A helical protein surface that mixes hydrocarbon, polar and charged side chains poses a problem of matching: a binder must cover the greasy parts without stranding polar groups away from water. Here the surface belongs to a TetR-family transcriptional regulator from Bhargavaea, and the binder is a nanobody. All structures and binding effects below are model predictions, so experiments might show otherwise.

Target: MTQELLLQAALQLYAKHGYQGASMRKIAEEVGIKPASIYFFFKNKEELFREVFKRTLARHNDAMRKTLQRHTDEPVEKIFAAMLRTTVDHHAGDRDEMATYISLVISPPTPDFQKQLDDYFSSFSIWLADALNDALRRDFPDITESEATSVIGQYVLLANGIFWSINIFSPNELAFQLRMAEQMLQASFTALQKKHN

Starting nanobody: EVQLVESGGGLVQAGGSLRLSCAASGFKHLIKEMTWYRQAPGKEREWVAAIDFLGGTTYADSVKGRFTISRDNSKNTVYLQMNSLKPEDTAVYYCNVEIMYVFRPSRNYWGQGTQVTVSS

In silico complex, binder last:
Amino acid sequence: MTQELLLQAALQLYAKHGYQGASMRKIAEEVGIKPASIYFFFKNKEELFREVFKRTLARHNDAMRKTLQRHTDEPVEKIFAAMLRTTVDHHAGDRDEMATYISLVISPPTPDFQKQLDDYFSSFSIWLADALNDALRRDFPDITESEATSVIGQYVLLANGIFWSINIFSPNELAFQLRMAEQMLQASFTALQKKHN
Amino acid sequence: EVQLVESGGGLVQAGGSLRLSCAASGFKHLIKEMTWYRQAPGKEREWVAAIDFLGGTTYADSVKGRFTISRDNSKNTVYLQMNSLKPEDTAVYYCNVEIMYVFRPSRNYWGQGTQVTVSS
Repeated sequence: MTQELLLQAALQLYAKHGYQGASMRKIAEEVGIKPASIYFFFKNKEELFREVFKRTLARHNDAMRKTLQRHTDEPVEKIFAAMLRTTVDHHAGDRDEMATYISLVISPPTPDFQKQLDDYFSSFSIWLADALNDALRRDFPDITESEATSVIGQYVLLANGIFWSINIFSPNELAFQLRMAEQMLQASFTALQKKHN
Repeated sequence: EVQLVESGGGLVQAGGSLRLSCAASGFKHLIKEMTWYRQAPGKEREWVAAIDFLGGTTYADSVKGRFTISRDNSKNTVYLQMNSLKPEDTAVYYCNVEIMYVFRPSRNYWGQGTQVTVSS
């Protein structure tokens, strides 16, 4: 209970003030405990924020993996669309988490946080590329490596383009951008179907 | 950890040929672009040739028609076939790989370089 409140307060203060501005004292005050009491839960600021970032990255990873599991038996074009939409929906509902994520990626506060981020994205990108490639080869057994790389590359381009704009666009503009990206993916799958079926 | 290892450099007479290789390891990602650069002593690093993930190739004017960049995706390896070599091609040749990540900016990685020396 108190530990979770401290982690949430740390996330919000980081999103607003950055790493330097999110002091252990301010975090304790936000939760309503004495500053010295925070050290009962976390040895230092680095350990507290290591847990904050670990949980933030894990929630994103879990959302993407659950979406793949829910859609695993659907046509590959539905899988690609669902994976695109889930990333947007996951982050659009939590402005502070997204702001923290952006700040961590752009300006990691220490080499340890840089390594934590690099390890996550290395593992996540491998898993995602393999999952999408498996779905493509299931539905298009004769797909060439060049074609599969192109479709996966298009997904990554669209996903990145929309993802980095989540906190910039209004909800209506974001919904429009997502709809357009889904239509672009569908056009690519239509072309594959004509060529291979 | 990402590692790039260049090989294939050496000493060759003008008019000769060399084939450079750059083997990438420590990842399995979408490689956005693989690029060769070169740097002669006392000069700035110069872009030479690039190949993107769709197989599109581009060349500096100074090497066009003499150099050919290619890749083997199964081995994560890029090649630079250098024909009709001239003394002005003498340089350390560096491989650069730009990796495209999902939900983070692309990142560039550099090799240690391989020496190419073209004698008169």

Residues are numbered sequentially along each chain, not by an antibody scheme. At the outset, the binder's CDR3 loop lays Met100, Val102 and Phe103 against largely nonpolar target residues, while its Arg104 and Arg107 pair with target Asp118. In CDR1, His29 rests on target Ile126.

## Round 1: F103L

Compared with the starting design, the binder carrying F103L in CDR3 shows essentially no change in predicted affinity. Phe103 sits among target His60, Thr87, Phe124, Ala159 and Phe163. Leucine gives up Phe124, Ala159 and a backbone hydrogen bond to target Tyr101, but lies against Tyr101 and Phe121 and keeps the backbone bond to Asn160. An aliphatic group apparently serves about as well as a ring. Phenylalanine stays.

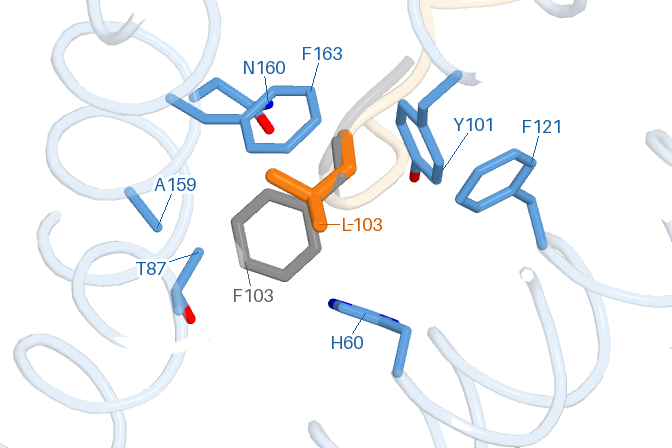
F103L near target His60, Thr87 and Phe163, with the old side chain gray, the new one orange and target residues blue. Dashes in these pictures mark polar contacts in a single prediction; the text goes by what most predictions agree on, which may be fewer bonds.

## Round 2: V102R

Incorporating V102R in CDR3 is predicted to reduce affinity sharply. Valine nestles against target Phe124, Leu128 and Val156, whereas the arginine variant cannot be placed reliably on the target. A long, charged side chain probably finds neither room nor a partner among these hydrocarbons. Valine is retained.

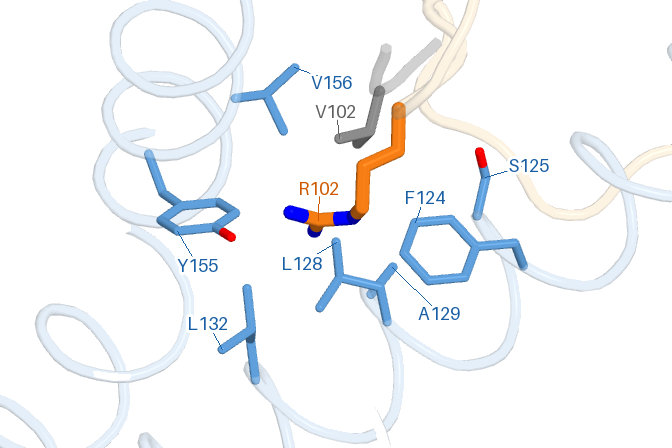
V102R, with the variant laid onto the earlier design's pose, near target Phe124, Leu128 and Val156.

## Round 3: H29G and F103N

Should the binder carry both H29G and F103N, its affinity is expected to fall steeply. No dependable binding geometry emerges. Glycine removes the CDR1 side chain that meets target Ile126, and asparagine puts a small polar amide in the largely nonpolar pocket around Phe103. Either or both could be responsible, and neither is kept.

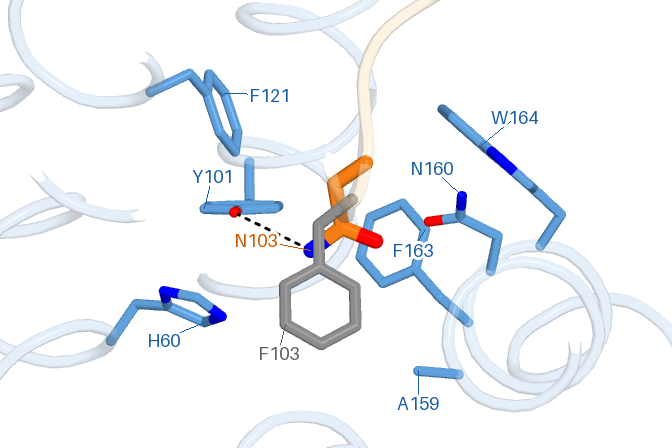
F103N near target His60, Phe121, Asn160 and Phe163.

## Round 4: F103W

F103W likely makes the binder neither tighter nor looser, by prediction, than the best design so far. The larger ring adds target Met64 and Phe121, loses Ala159 and preserves both backbone hydrogen bonds. Together with leucine, this suggests a pocket that accepts hydrophobic groups of several sizes without rewarding extra bulk. Phenylalanine remains.

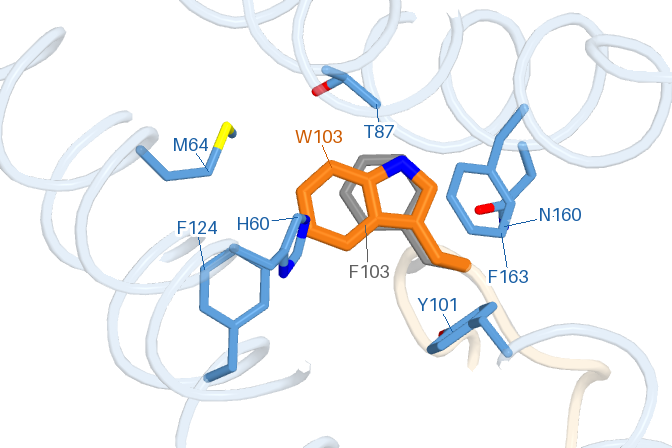
F103W near target His60, Met64, Phe124 and Phe163.

## Round 5: Y101L

With Y101L in CDR3, the binder is predicted to hold the target more tightly. The binder's Tyr101 makes a backbone hydrogen bond to target Asn160; leucine only grazes that residue, along with Phe121, Ser122, Ser125 and Val156.

Elsewhere, the binder's His29 gains a hydrogen bond to target Glu145, its Leu30 reaches Ile126 and its Phe53 reaches Thr149. Meanwhile, its Val102 loses target Leu128, and its Phe103 loses Phe124 and the bond to target Tyr101. The smaller side chain may let the loops settle more favorably. This becomes the best design so far.

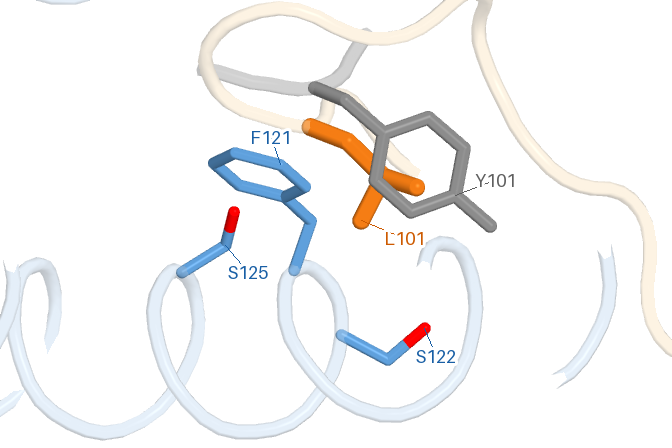
Y101L near target Phe121, Ser122 and Ser125.

## Round 6: E33R

Relative to the best design so far, the binder carrying E33R shows about the same predicted affinity. Neither side chain at this CDR1 position makes lasting contact with the target, which probably explains why reversing the charge matters so little. Glutamate stays.

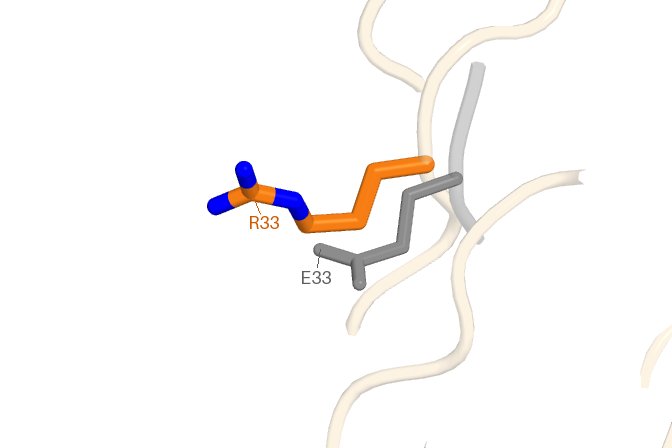
E33R, with no target residue close enough to be drawn.

## Round 7: T58S

Incorporating T58S is not expected to alter affinity appreciably. The replacement removes a methyl group in CDR2, at a position where neither residue steadily engages the target. It is not adopted.

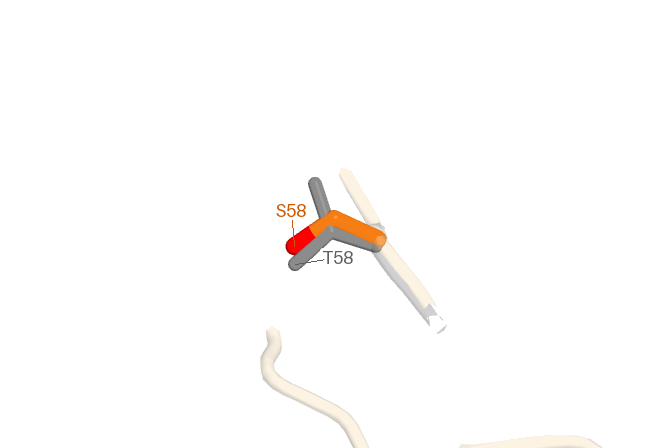
T58S, with no target residue near enough to appear.

## Round 8: M100P

Should the binder carry M100P in CDR3, its predicted affinity falls. Methionine lies over target Gly153, whose lack of a side chain leaves room on the helix. Proline merely brushes Ser125. The binder's Lys28 gains bonds to target Asp130 and Asp134, and its Leu101 meets Phe121, but its His29 loses Asn133 and Ile152, and its Leu30 loses Ser125. The short, rigid ring plausibly both vacates the space and shifts the loops. Methionine is kept.

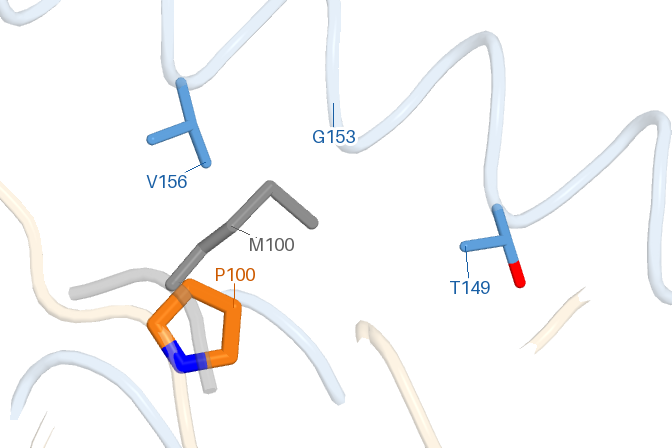
M100P near target Thr149, Gly153 and Val156.

## Round 9: Y109F

Y109F likely leaves the modelled binding as tight as in the best design so far. Deleting this CDR3 hydroxyl removes a hydrogen bond to target Ser122, and phenylalanine makes no stable contact. Such a bond may be worth little when water can satisfy the same groups. Tyrosine stays.

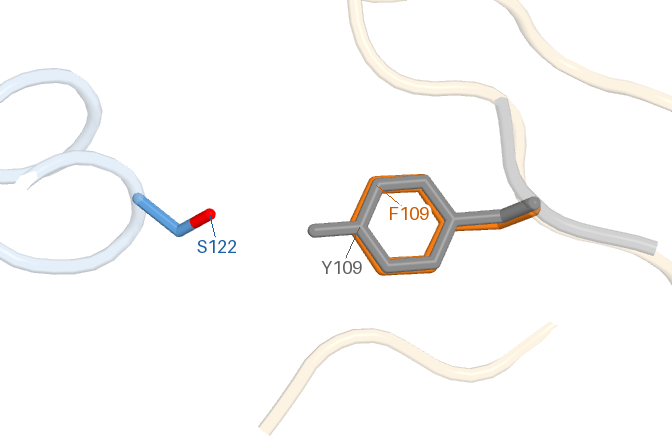
Y109F beside target Ser122.

## Round 10: L30D and F103W

With L30D and F103W together, the binder is predicted to bind far more loosely. The complex has no trustworthy arrangement. In CDR1, Leu30 covers target Ser125, Ile126 and Ala129, where a carboxylate would lose water without gaining a countercharge. Tryptophan at 103 is tolerated in round 4, so suspicion falls on aspartate, although that round predates Y101L and L30D is not tested alone. Both replacements are dropped.

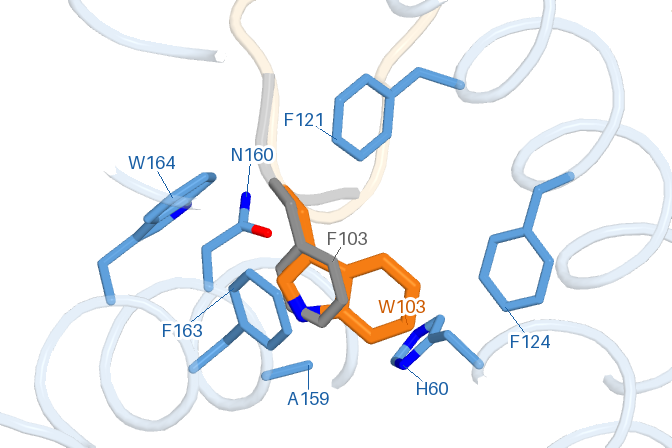
F103W near target Phe121, Phe124, Asn160 and Phe163.

## Round 11: L30F

Against the best design so far, the binder carrying L30F shows a large loss of predicted affinity. Phenylalanine leaves leucine's patch for target Thr149 and Gly153. The binder's neighboring His29 loses its hydrogen bonds to target Asn133 and Glu145. New contacts, from that histidine to Ser122, from binder Lys28 to Ile126 and from binder Met100 to Val156, evidently do not compensate. Position 30 seems to need the right shape as well as nonpolar character. Leucine stays.

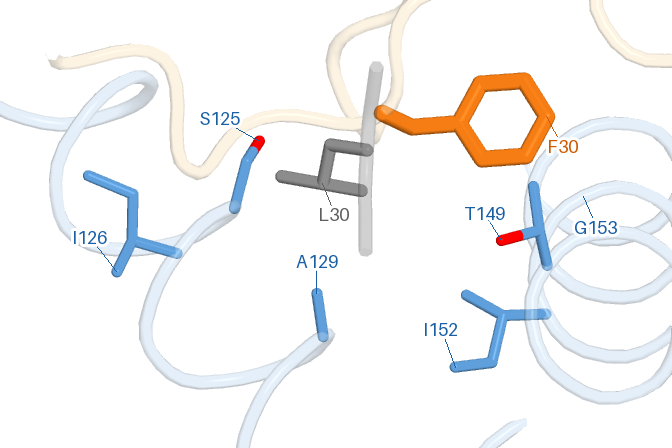
L30F near target Ser125, Ile126, Thr149 and Gly153.

## Round 12: R104Y

Incorporating R104Y in CDR3 is predicted to boost affinity. Arginine forms a salt bridge with target Asp118, bonds to the backbone of Val105 and lies along Leu117 and Phe121. Tyrosine presses against all four and hydrogen-bonds to Asp118. Its ring probably suits the nonpolar neighbors better, while its hydroxyl can still serve the carboxylate.

The binder's Met100 also gains target Val156 and its Leu101 gains Ser125. These changes come despite lost contacts from its His29 to Glu145 and its Phe53 to Thr149 and Ser150, and despite its Lys28 approaching the like-charged target Arg137. The best design so far now carries Y101L and R104Y.

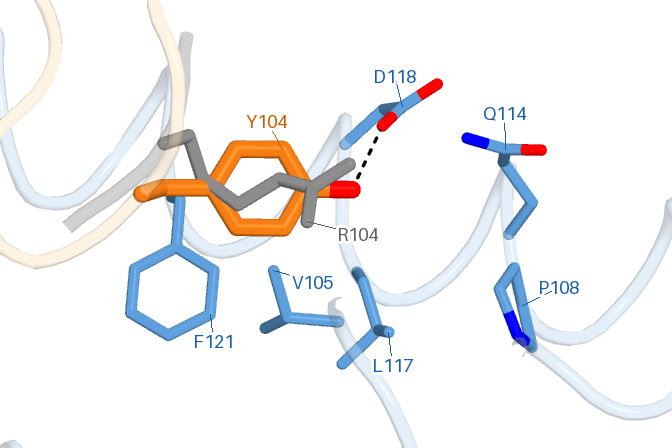
R104Y near target Val105, Leu117, Asp118 and Phe121.

## Round 13: T58S

Should this updated binder carry T58S, its computed affinity holds steady. Position 58 again has no persistent target partner. The binder's Lys28 is no longer close to target Arg137, but that brings no evident benefit. Threonine remains.

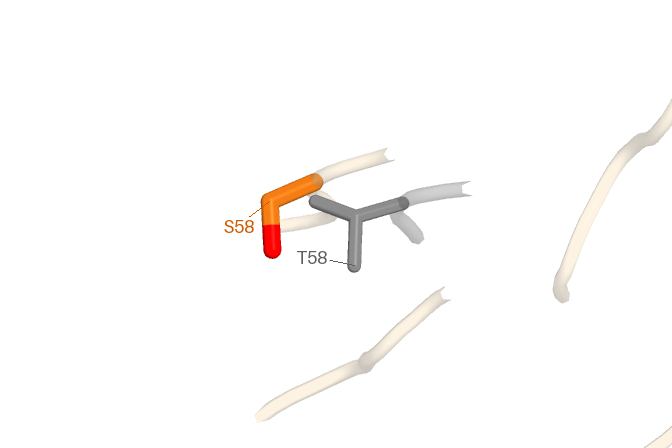
T58S, with no target residue within drawing range.

## Round 14: F53S

F53S likely makes the binder no tighter and no looser in the model than the best design so far. Both side chains at this CDR2 position only skim target Thr149, so the ring seems to contribute little. The replacement is set aside.

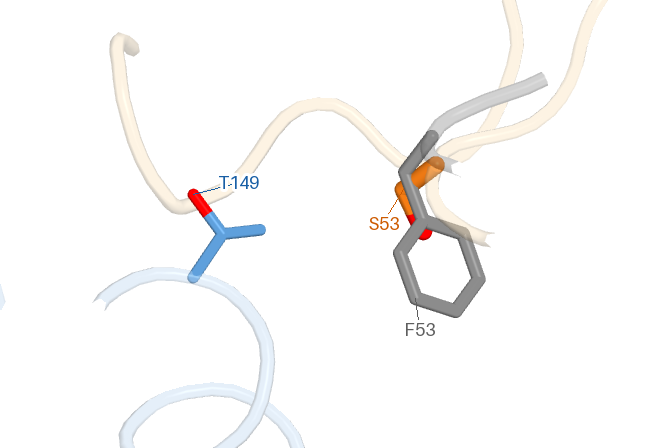
F53S beside target Thr149.

## Round 15: F27L

With F27L in CDR1, the binder is expected to bind much like the best design so far. Either residue makes only glancing contact with target Ile126, suggesting that aromatic character matters little here. Phenylalanine stays.

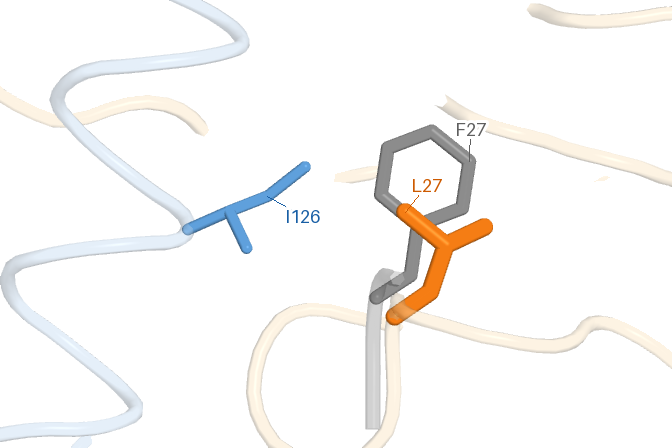
F27L beside target Ile126.

## Round 16: R107K

In comparison with the best design so far, the binder carrying R107K in CDR3 shows no real change in predicted affinity. Lysine reproduces both arginine's close contact and its salt bridge with target Asp118, so either cation appears adequate. Arginine is retained.

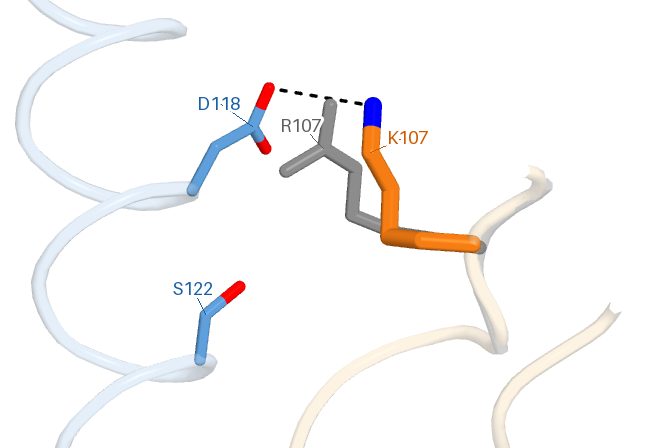
R107K near target Asp118 and Ser122.

## Round 17: G26A and I99V

Incorporating G26A and I99V together is predicted to raise affinity. In CDR1, Gly26 scarcely reaches target Ile126, while alanine's methyl group rests against it. Position 99 in CDR3 makes no steady contact with either side chain. The binder's Phe27, His29 and Phe53 gain contacts with target Ser122, Glu145 and Thr149, respectively, while its Leu30 loses Ile126. Alanine offers the more visible explanation, but valine could adjust the loop, and their effects cannot be separated. Both are carried forward.

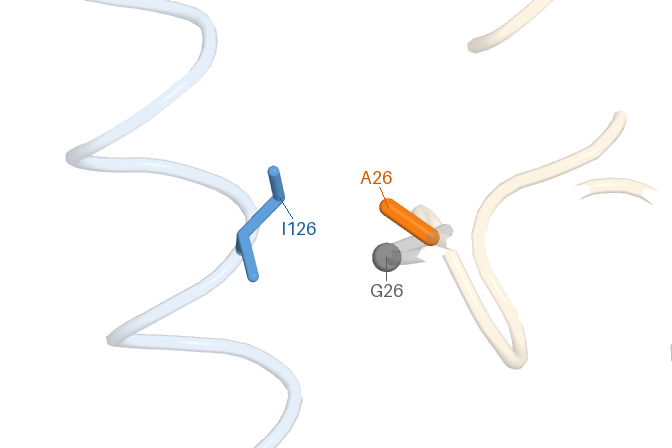
G26A beside target Ile126.

## The resulting design

The best design overall combines G26A, I99V, Y101L and R104Y. It is predicted to bind far better than the starting nanobody, with a confidently modelled interface.

Final nanobody: EVQLVESGGGLVQAGGSLRLSCAASAFKHLIKEMTWYRQAPGKEREWVAAIDFLGGTTYADSVKGRFTISRDNSKNTVYLQMNSLKPEDTAVYYCNVEVMLVFYPSRNYWGQGTQVTVSS

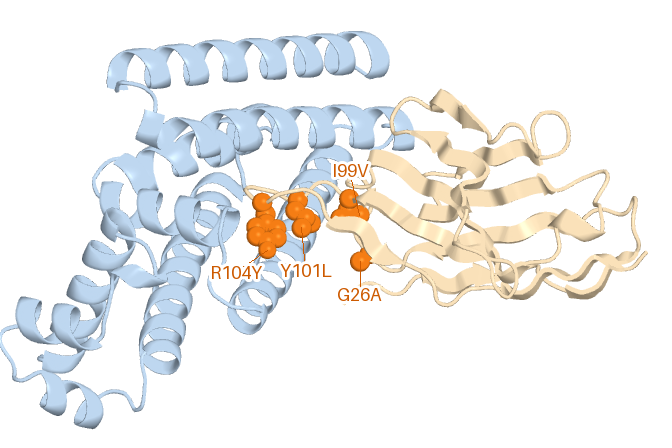
The whole final complex, with the target pale blue, the binder pale orange and side chains that differ from the start as orange spheres.

## What the site asks of a binder

The predictions favor a hydrophobic CDR3. Binder position 100 suits methionine, reaching target Gly153 and Val156, and position 101 prefers leucine to tyrosine. Position 102 suits a compact valine against target Phe124, Leu128 and Val156. Position 103 accepts phenylalanine, leucine or tryptophan near target His60 and Phe163, with a backbone bond to Asn160. Around target Asp118, the favored pairing is tyrosine at binder position 104 and either cation at 107.

In CDR1, the models favor leucine at 30 over target Ser125 and Ala129, and retain histidine at 29, hydrogen-bonded to target Asn133 and Thr149. Alanine at 26 is supported only in company with valine at 99. Binder positions 27, 33, 53, 58 and 109 tolerate the replacements tried.

The predictions argue against arginine at 102, proline at 100 and phenylalanine at 30. Aspartate at 30, glycine at 29 and asparagine at 103 are also suspect, though each appears only in a paired replacement.